Engineer: How does a nanobody hold a site crowded with acidic side chains, yet with exposed hydrophobic ones among them? The target is a tail assembly chaperone, or possibly one domain of it.

Target sequence: MSTPHRITSASDPKNKVAIEFTSEDENGVESVHTFTVRKWHYRSKAVVRAAQKWIKEQKALVGKPEDEGGREDPPTELELMVYSIRQLVGNEMADLVDDLSIGEQFEIWQTWNGNAPVTEGES

Starting nanobody: QVKLEESGGGLVQAGGSLRLSCAASGRTDSINSMGWFRQTPGKERELVAAITLSSGRTHYADSVKGRFTISRDNAKSTVYLQMNSLKPEDTAVYYCAAKRRRANTFYWGPGTQVTVSS

Analyst: It has to reconcile charge pairing with close packing. Everything I say about structures and binding comes from prediction, and none of it is measured. Numbering runs sequentially along each chain, without an antibody scheme.

Engineer: What does M34I/K99R do to the starting nanobody?

Analyst: It is predicted to impair binding severely. The binder's K99, in CDR3, hydrogen-bonds to the backbone of target D98 and L100 and packs against I102 and Q105, while CDR1's M34 only grazes target I102. With both mutated, no reliable pose emerges. Arginine's broad tip may not fit where lysine's does, but either mutation could be responsible.

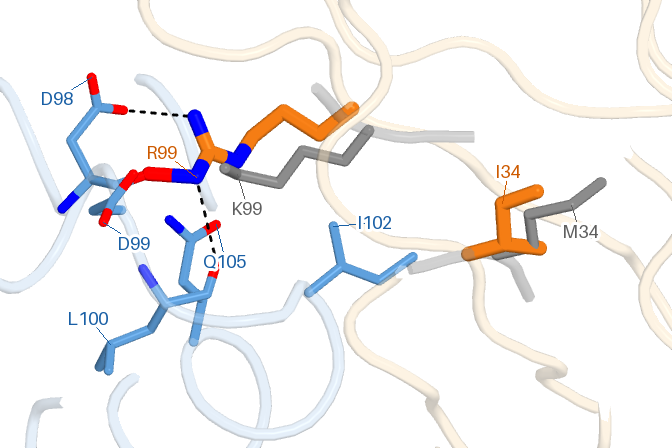
Binder mutations M34I/K99R near target D98, D99, L100, I102 and Q105, with old side chains gray, new ones orange and target residues blue. Dashes in these pictures mark polar contacts in a single prediction; the discussion ignores those that don't recur across predictions.

Engineer: And T52S/R102K?

Analyst: That pair is predicted to improve binding greatly, and it becomes the baseline. In CDR2, serine keeps only faint contact with target S101, where threonine makes a hydrogen bond. In CDR3, arginine brushes target D98 and D99, and lysine just D98. Binder Y107 gains a hydrogen bond to target E66, but these modest shifts hardly explain so large a gain.

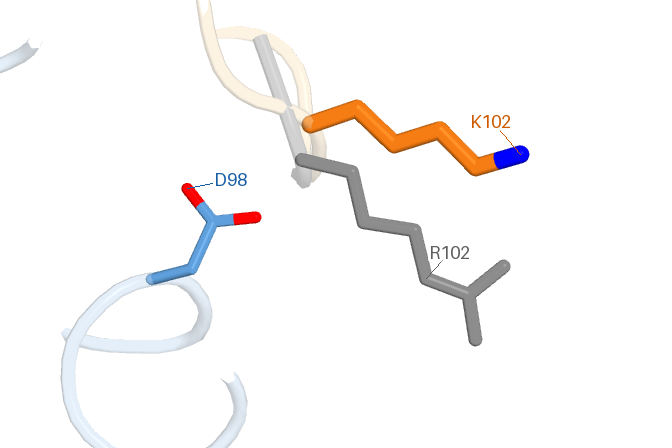
R102K beside target D98, with the old binder laid onto the new pose.

Engineer: What if K102R restores the arginine while S52 stays?

Analyst: The prediction is that it impairs binding sharply. Arginine skims target D95 as well as D98, and binder N104 gains packing on target E79 and V82, so the contacts don't account for the loss. Still, this isolates position 102: with S52 present, lysine is favored despite the identical charge.

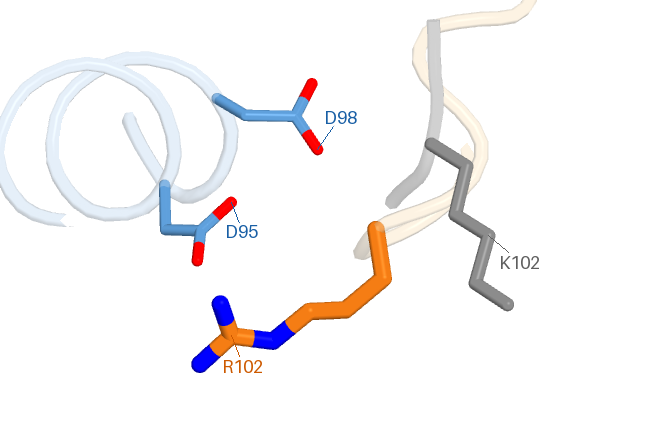
K102R with target D95 and D98.

Engineer: How does K99Y fare?

Analyst: Tyrosine is predicted to impair binding heavily, leaving no dependable pose. The binder's lysine reaches the backbone of target D98 and L100 while lying against S101, I102 and Q105. As with the earlier arginine, a bulkier group replaces a slim chain ending in an amine, which suggests a tight fit around those carbonyls.

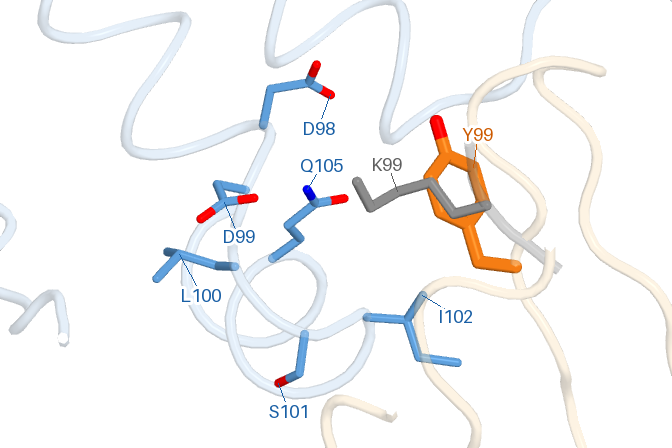
K99Y among target D98, D99, L100, S101, I102 and Q105.

Engineer: What about A103Q in CDR3?

Analyst: It is predicted to improve binding and joins the baseline. Alanine lightly touches target E79 and D98, and glutamine only D98. The new contact is elsewhere, a hydrogen bond from binder N32 to the backbone of target L100. Glutamine may therefore help indirectly, by settling the loops.

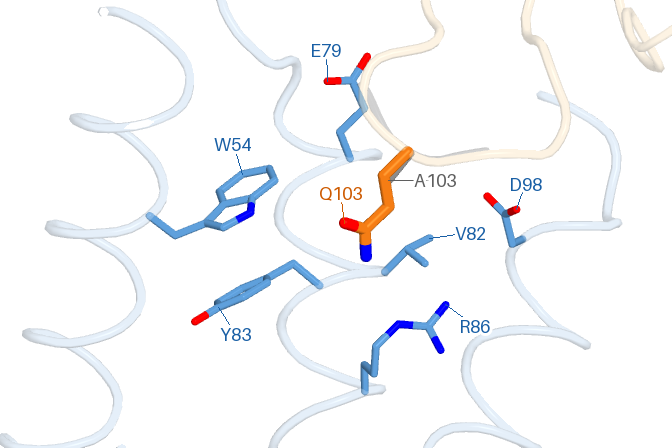
A103Q with target W54, E79, V82, Y83, R86 and D98.

Engineer: Take R57K/N104K next.

Analyst: Together they are predicted to impair binding drastically, and the binder finds no convincing pose. In the baseline, CDR2's R57 forms salt bridges with target E24, E30 and E104, and CDR3's N104 just grazes target E79. Lysine may bridge that glutamate cluster less well than arginine, or be too long at 104. The pair can't distinguish these possibilities.

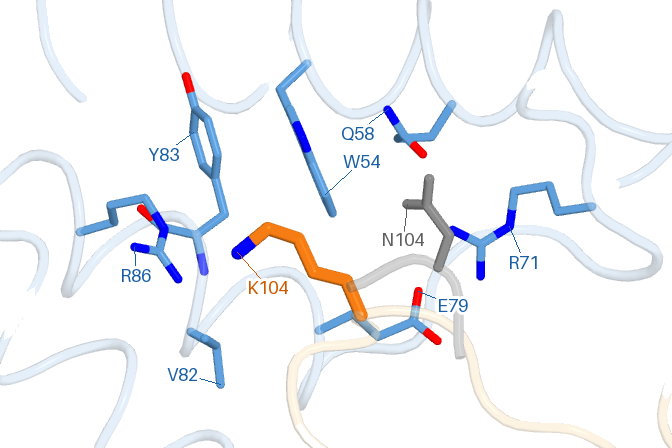
N104K laid onto the earlier design's pose, with target W54, Q58, R71, E79, V82, Y83 and R86.

Engineer: How does K102R behave with Q103 in place?

Analyst: Here too it is predicted to impair binding. Either residue hydrogen-bonds to target D98 through its own backbone. Binder N104 gains packing on target E79, but binder N32 loses its bond to target L100, and binder K99 comes off target S101. Arginine seems to disturb contacts beyond its own.

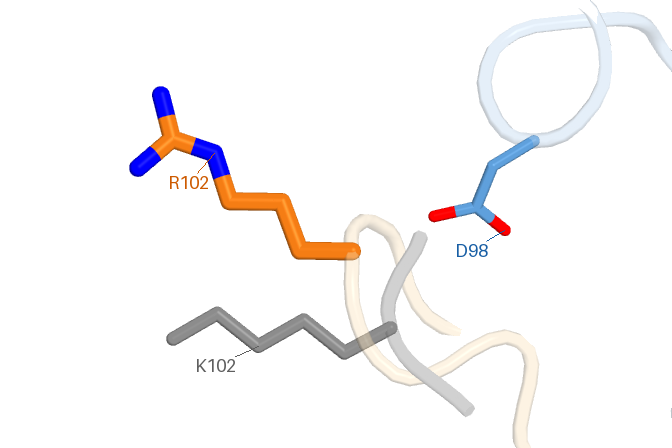
K102R beside target D98.

Engineer: What happens with R101S?

Analyst: Serine is predicted to impair binding. The binder's R101, in CDR3, makes a salt bridge with target D99, whereas the short, neutral serine scarcely reaches D98 or D99. Binder N32 also loses its bond to target L100, and binder R57 its bridge to target E24. The missing charge pair is the likeliest cause.

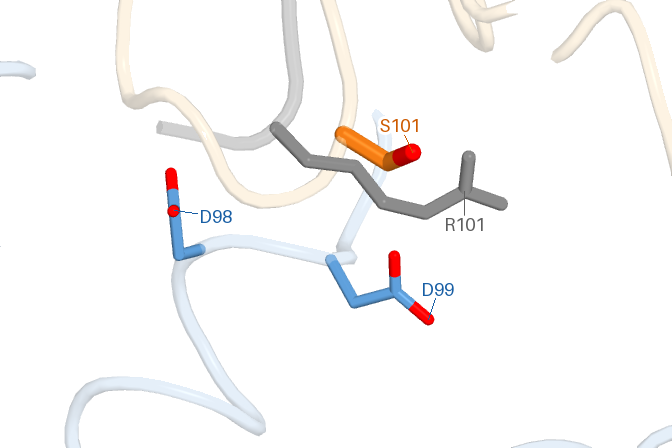
R101S with target D98 and D99.

Engineer: And K102R/T105V, both in CDR3?

Analyst: This design is predicted to impair binding. Threonine sits at the fringe of target E79, and valine at the fringe of E79 and R71. The backbone bond from position 102 to target D98 survives, and binder R27 gains a salt bridge with target E66. But binder N32 and K99 lose the same contacts as with K102R alone, so valine's own effect is unclear.

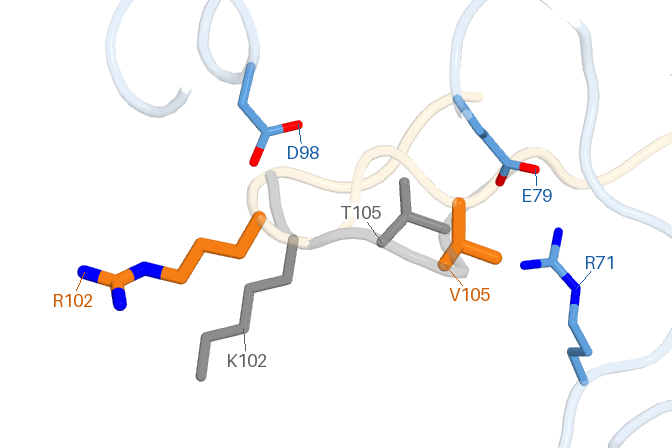
K102R/T105V with target R71, E79 and D98.

Engineer: What does N32H/K102R give?

Analyst: The two are predicted to impair binding by a wide margin. CDR1's N32 hydrogen-bonds to the backbone of target D99 and L100, while histidine keeps the L100 bond and merely packs on D99. Position 102 still bonds to target D98. Binder K99 gains packing on D98 but loses its L100 bond and S101 contact, and binder R57 lets go of target E30. New contacts from binder N104 to target E79 don't compensate. Since K102R alone costs less on this baseline, histidine probably adds to the damage.

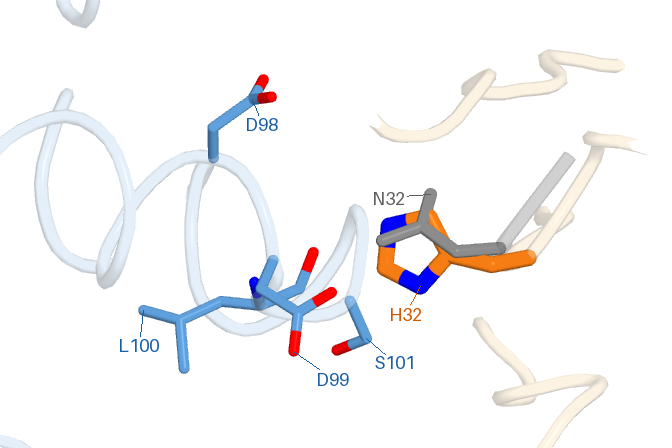
N32H with target D98, D99, L100 and S101.

Engineer: N104Q adds just a methylene. What follows?

Analyst: Even that is predicted to impair binding strongly. Asparagine's light touch on target E79 gives way to no lasting contact, and the pose shifts. The binder loses N32's bond to target L100, F37's packing on target I102 and R57's bridge to target E24. A longer side chain here may disrupt how CDR3 sits.

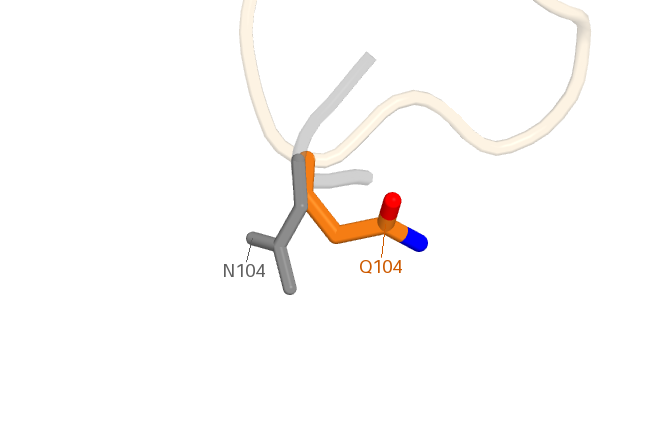
N104Q, with the old binder laid onto the new pose and no target residue close enough to draw.

Engineer: How about R100H?

Analyst: It is predicted to impair binding markedly, although neither residue holds a steady contact with the target. The pose moves, parting binder N32 from target L100, binder R57 from target E30, and binder F106 from target T76. Arginine may support the shape of CDR3 or supply charge that complements the acidic surface, but direct contacts can't tell us.

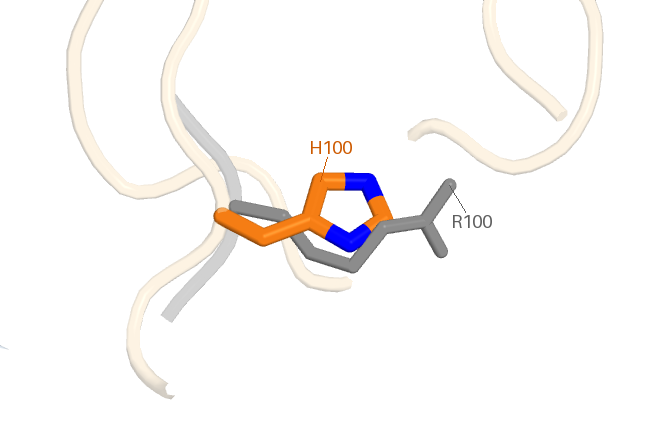
R100H, with the old binder laid onto the new pose and no target residue near enough to show.

Engineer: What comes of S33V/G35L in CDR1?

Analyst: They are predicted to impair binding severely, with no credible pose remaining. Binder S33 packs against target S101 and I102 and hydrogen-bonds to the I102 backbone, while binder G35 just brushes I102. Valine removes the hydroxyl, and leucine adds bulk where there may be no room. Either could be enough.

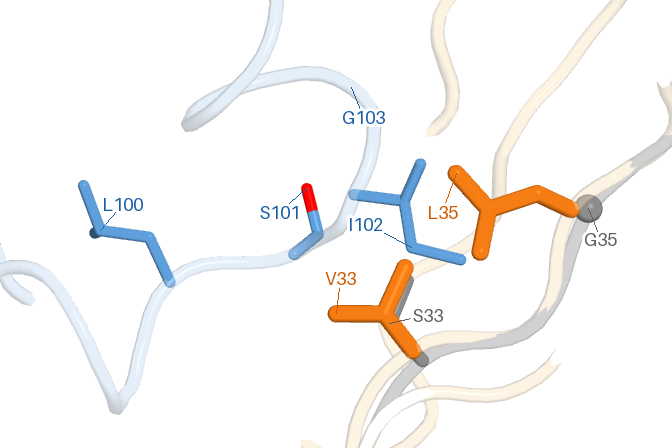
S33V/G35L laid onto the earlier design's pose, with target L100, S101, I102 and G103.

Engineer: And T105R?

Analyst: Arginine is predicted to improve binding, so it enters the baseline. Where threonine only skims target E79, arginine hydrogen-bonds to the backbone of target G70 and packs along R71. Its reach to that loop apparently outweighs both the like charge of R71 and binder K99's lost packing on target S101.

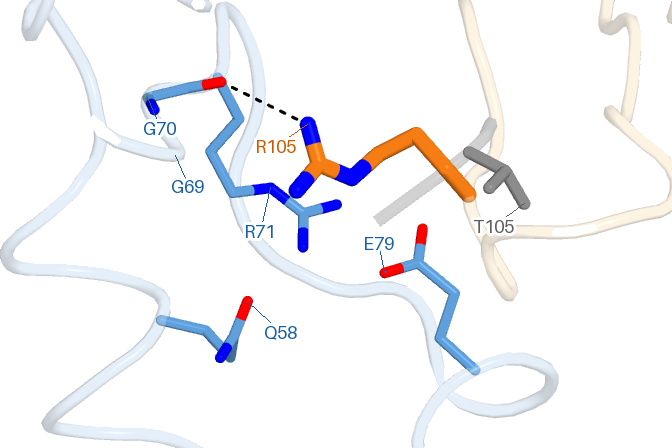
T105R with target Q58, G69, G70, R71 and E79.

Engineer: What about G35R/R57T?

Analyst: This combination is predicted to impair binding greatly and yields no trustworthy pose. Binder R57 bridges target E30 and E104, which a short, neutral threonine cannot do. Arginine at 35 also puts a large charged group where glycine sits close to target I102. Both are plausible causes, and neither is tested alone.

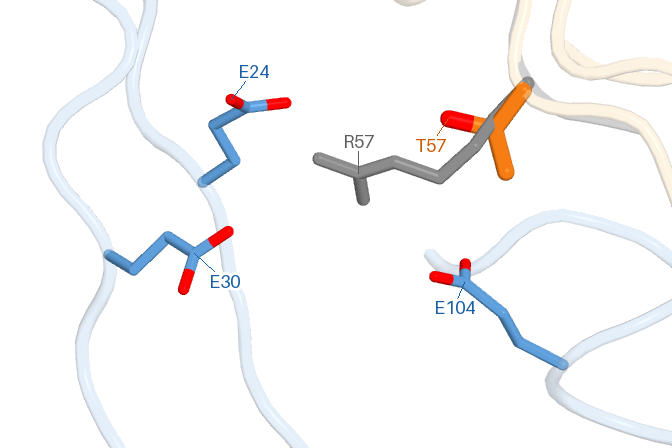
R57T laid onto the earlier design's pose, with target E24, E30 and E104.

Engineer: What does S33L do by itself?

Analyst: It is predicted to impair binding profoundly, and no pose can be assigned with confidence. Serine's snug contact with target S101 and I102 includes that backbone hydrogen bond. Leucine, like the earlier valine, is larger and nonpolar, so the position appears to need a small polar residue despite its hydrophobic neighbor.

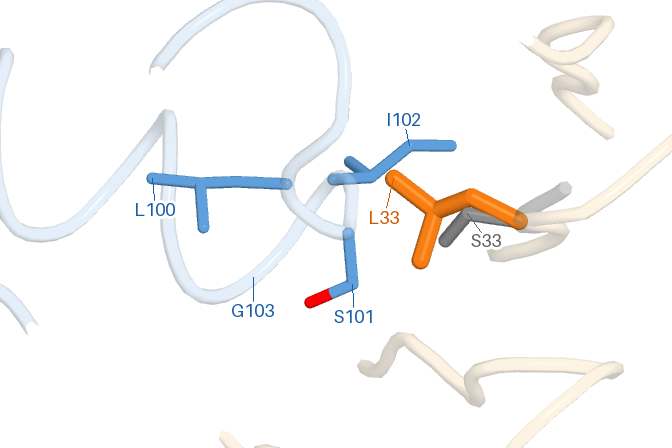
S33L laid onto the earlier design's pose, with target L100, S101, I102 and G103.

Engineer: Which design comes out best overall?

Analyst: The one carrying T52S/R102K/A103Q/T105R. It is predicted to improve binding greatly over the start, and its modelled interface is confident.

Final nanobody: QVKLEESGGGLVQAGGSLRLSCAASGRTDSINSMGWFRQTPGKERELVAAISLSSGRTHYADSVKGRFTISRDNAKSTVYLQMNSLKPEDTAVYYCAAKRRKQNRFYWGPGTQVTVSS

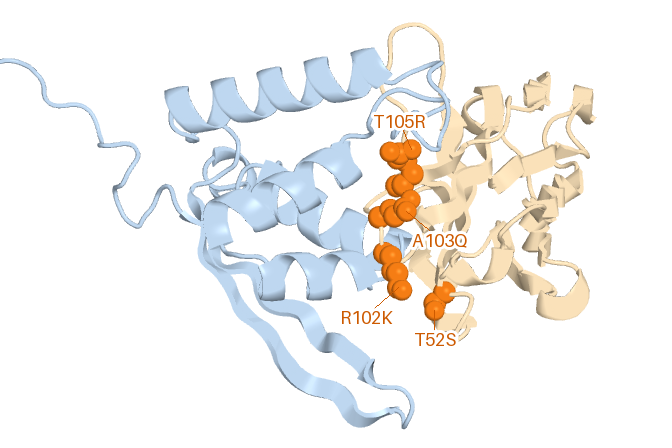
The whole final complex, with the target pale blue, the binder pale orange and side chains that differ from the start as orange spheres.

Engineer: So what does this target want from a binder?

Analyst: The predictions favor hydrophobic packing surrounded by precisely placed polar groups. Binder F37, A50 and F106 gather around target I102, with that phenylalanine also covering target T76, L78 and E79. Binder L47 meets the target's own F106, and binder W108 rests on target D73 and T76.

Binder S33, N32 and K99 hydrogen-bond to the target backbone between D98 and I102, where the predictions favor a small hydroxyl, a compact amide and a slim amine, respectively. Around them, binder R101 pairs with target D99, binder R57 with target E30 and E104, and binder H59 bonds to target E107. CDR3 also does best with arginine at 100, lysine at 102, glutamine at 103, asparagine at 104 by target E79, and arginine at 105 reaching target G70.

The predictions argue against bulk at binder positions 33 and 99, lengthening 104, and removing the arginines at 100 and 101. Enlarging G35 or replacing R57 looks risky too, though that evidence comes only from paired mutations. Nor do they treat lysine and arginine as interchangeable: even on this acidic surface, the shape that carries the charge matters.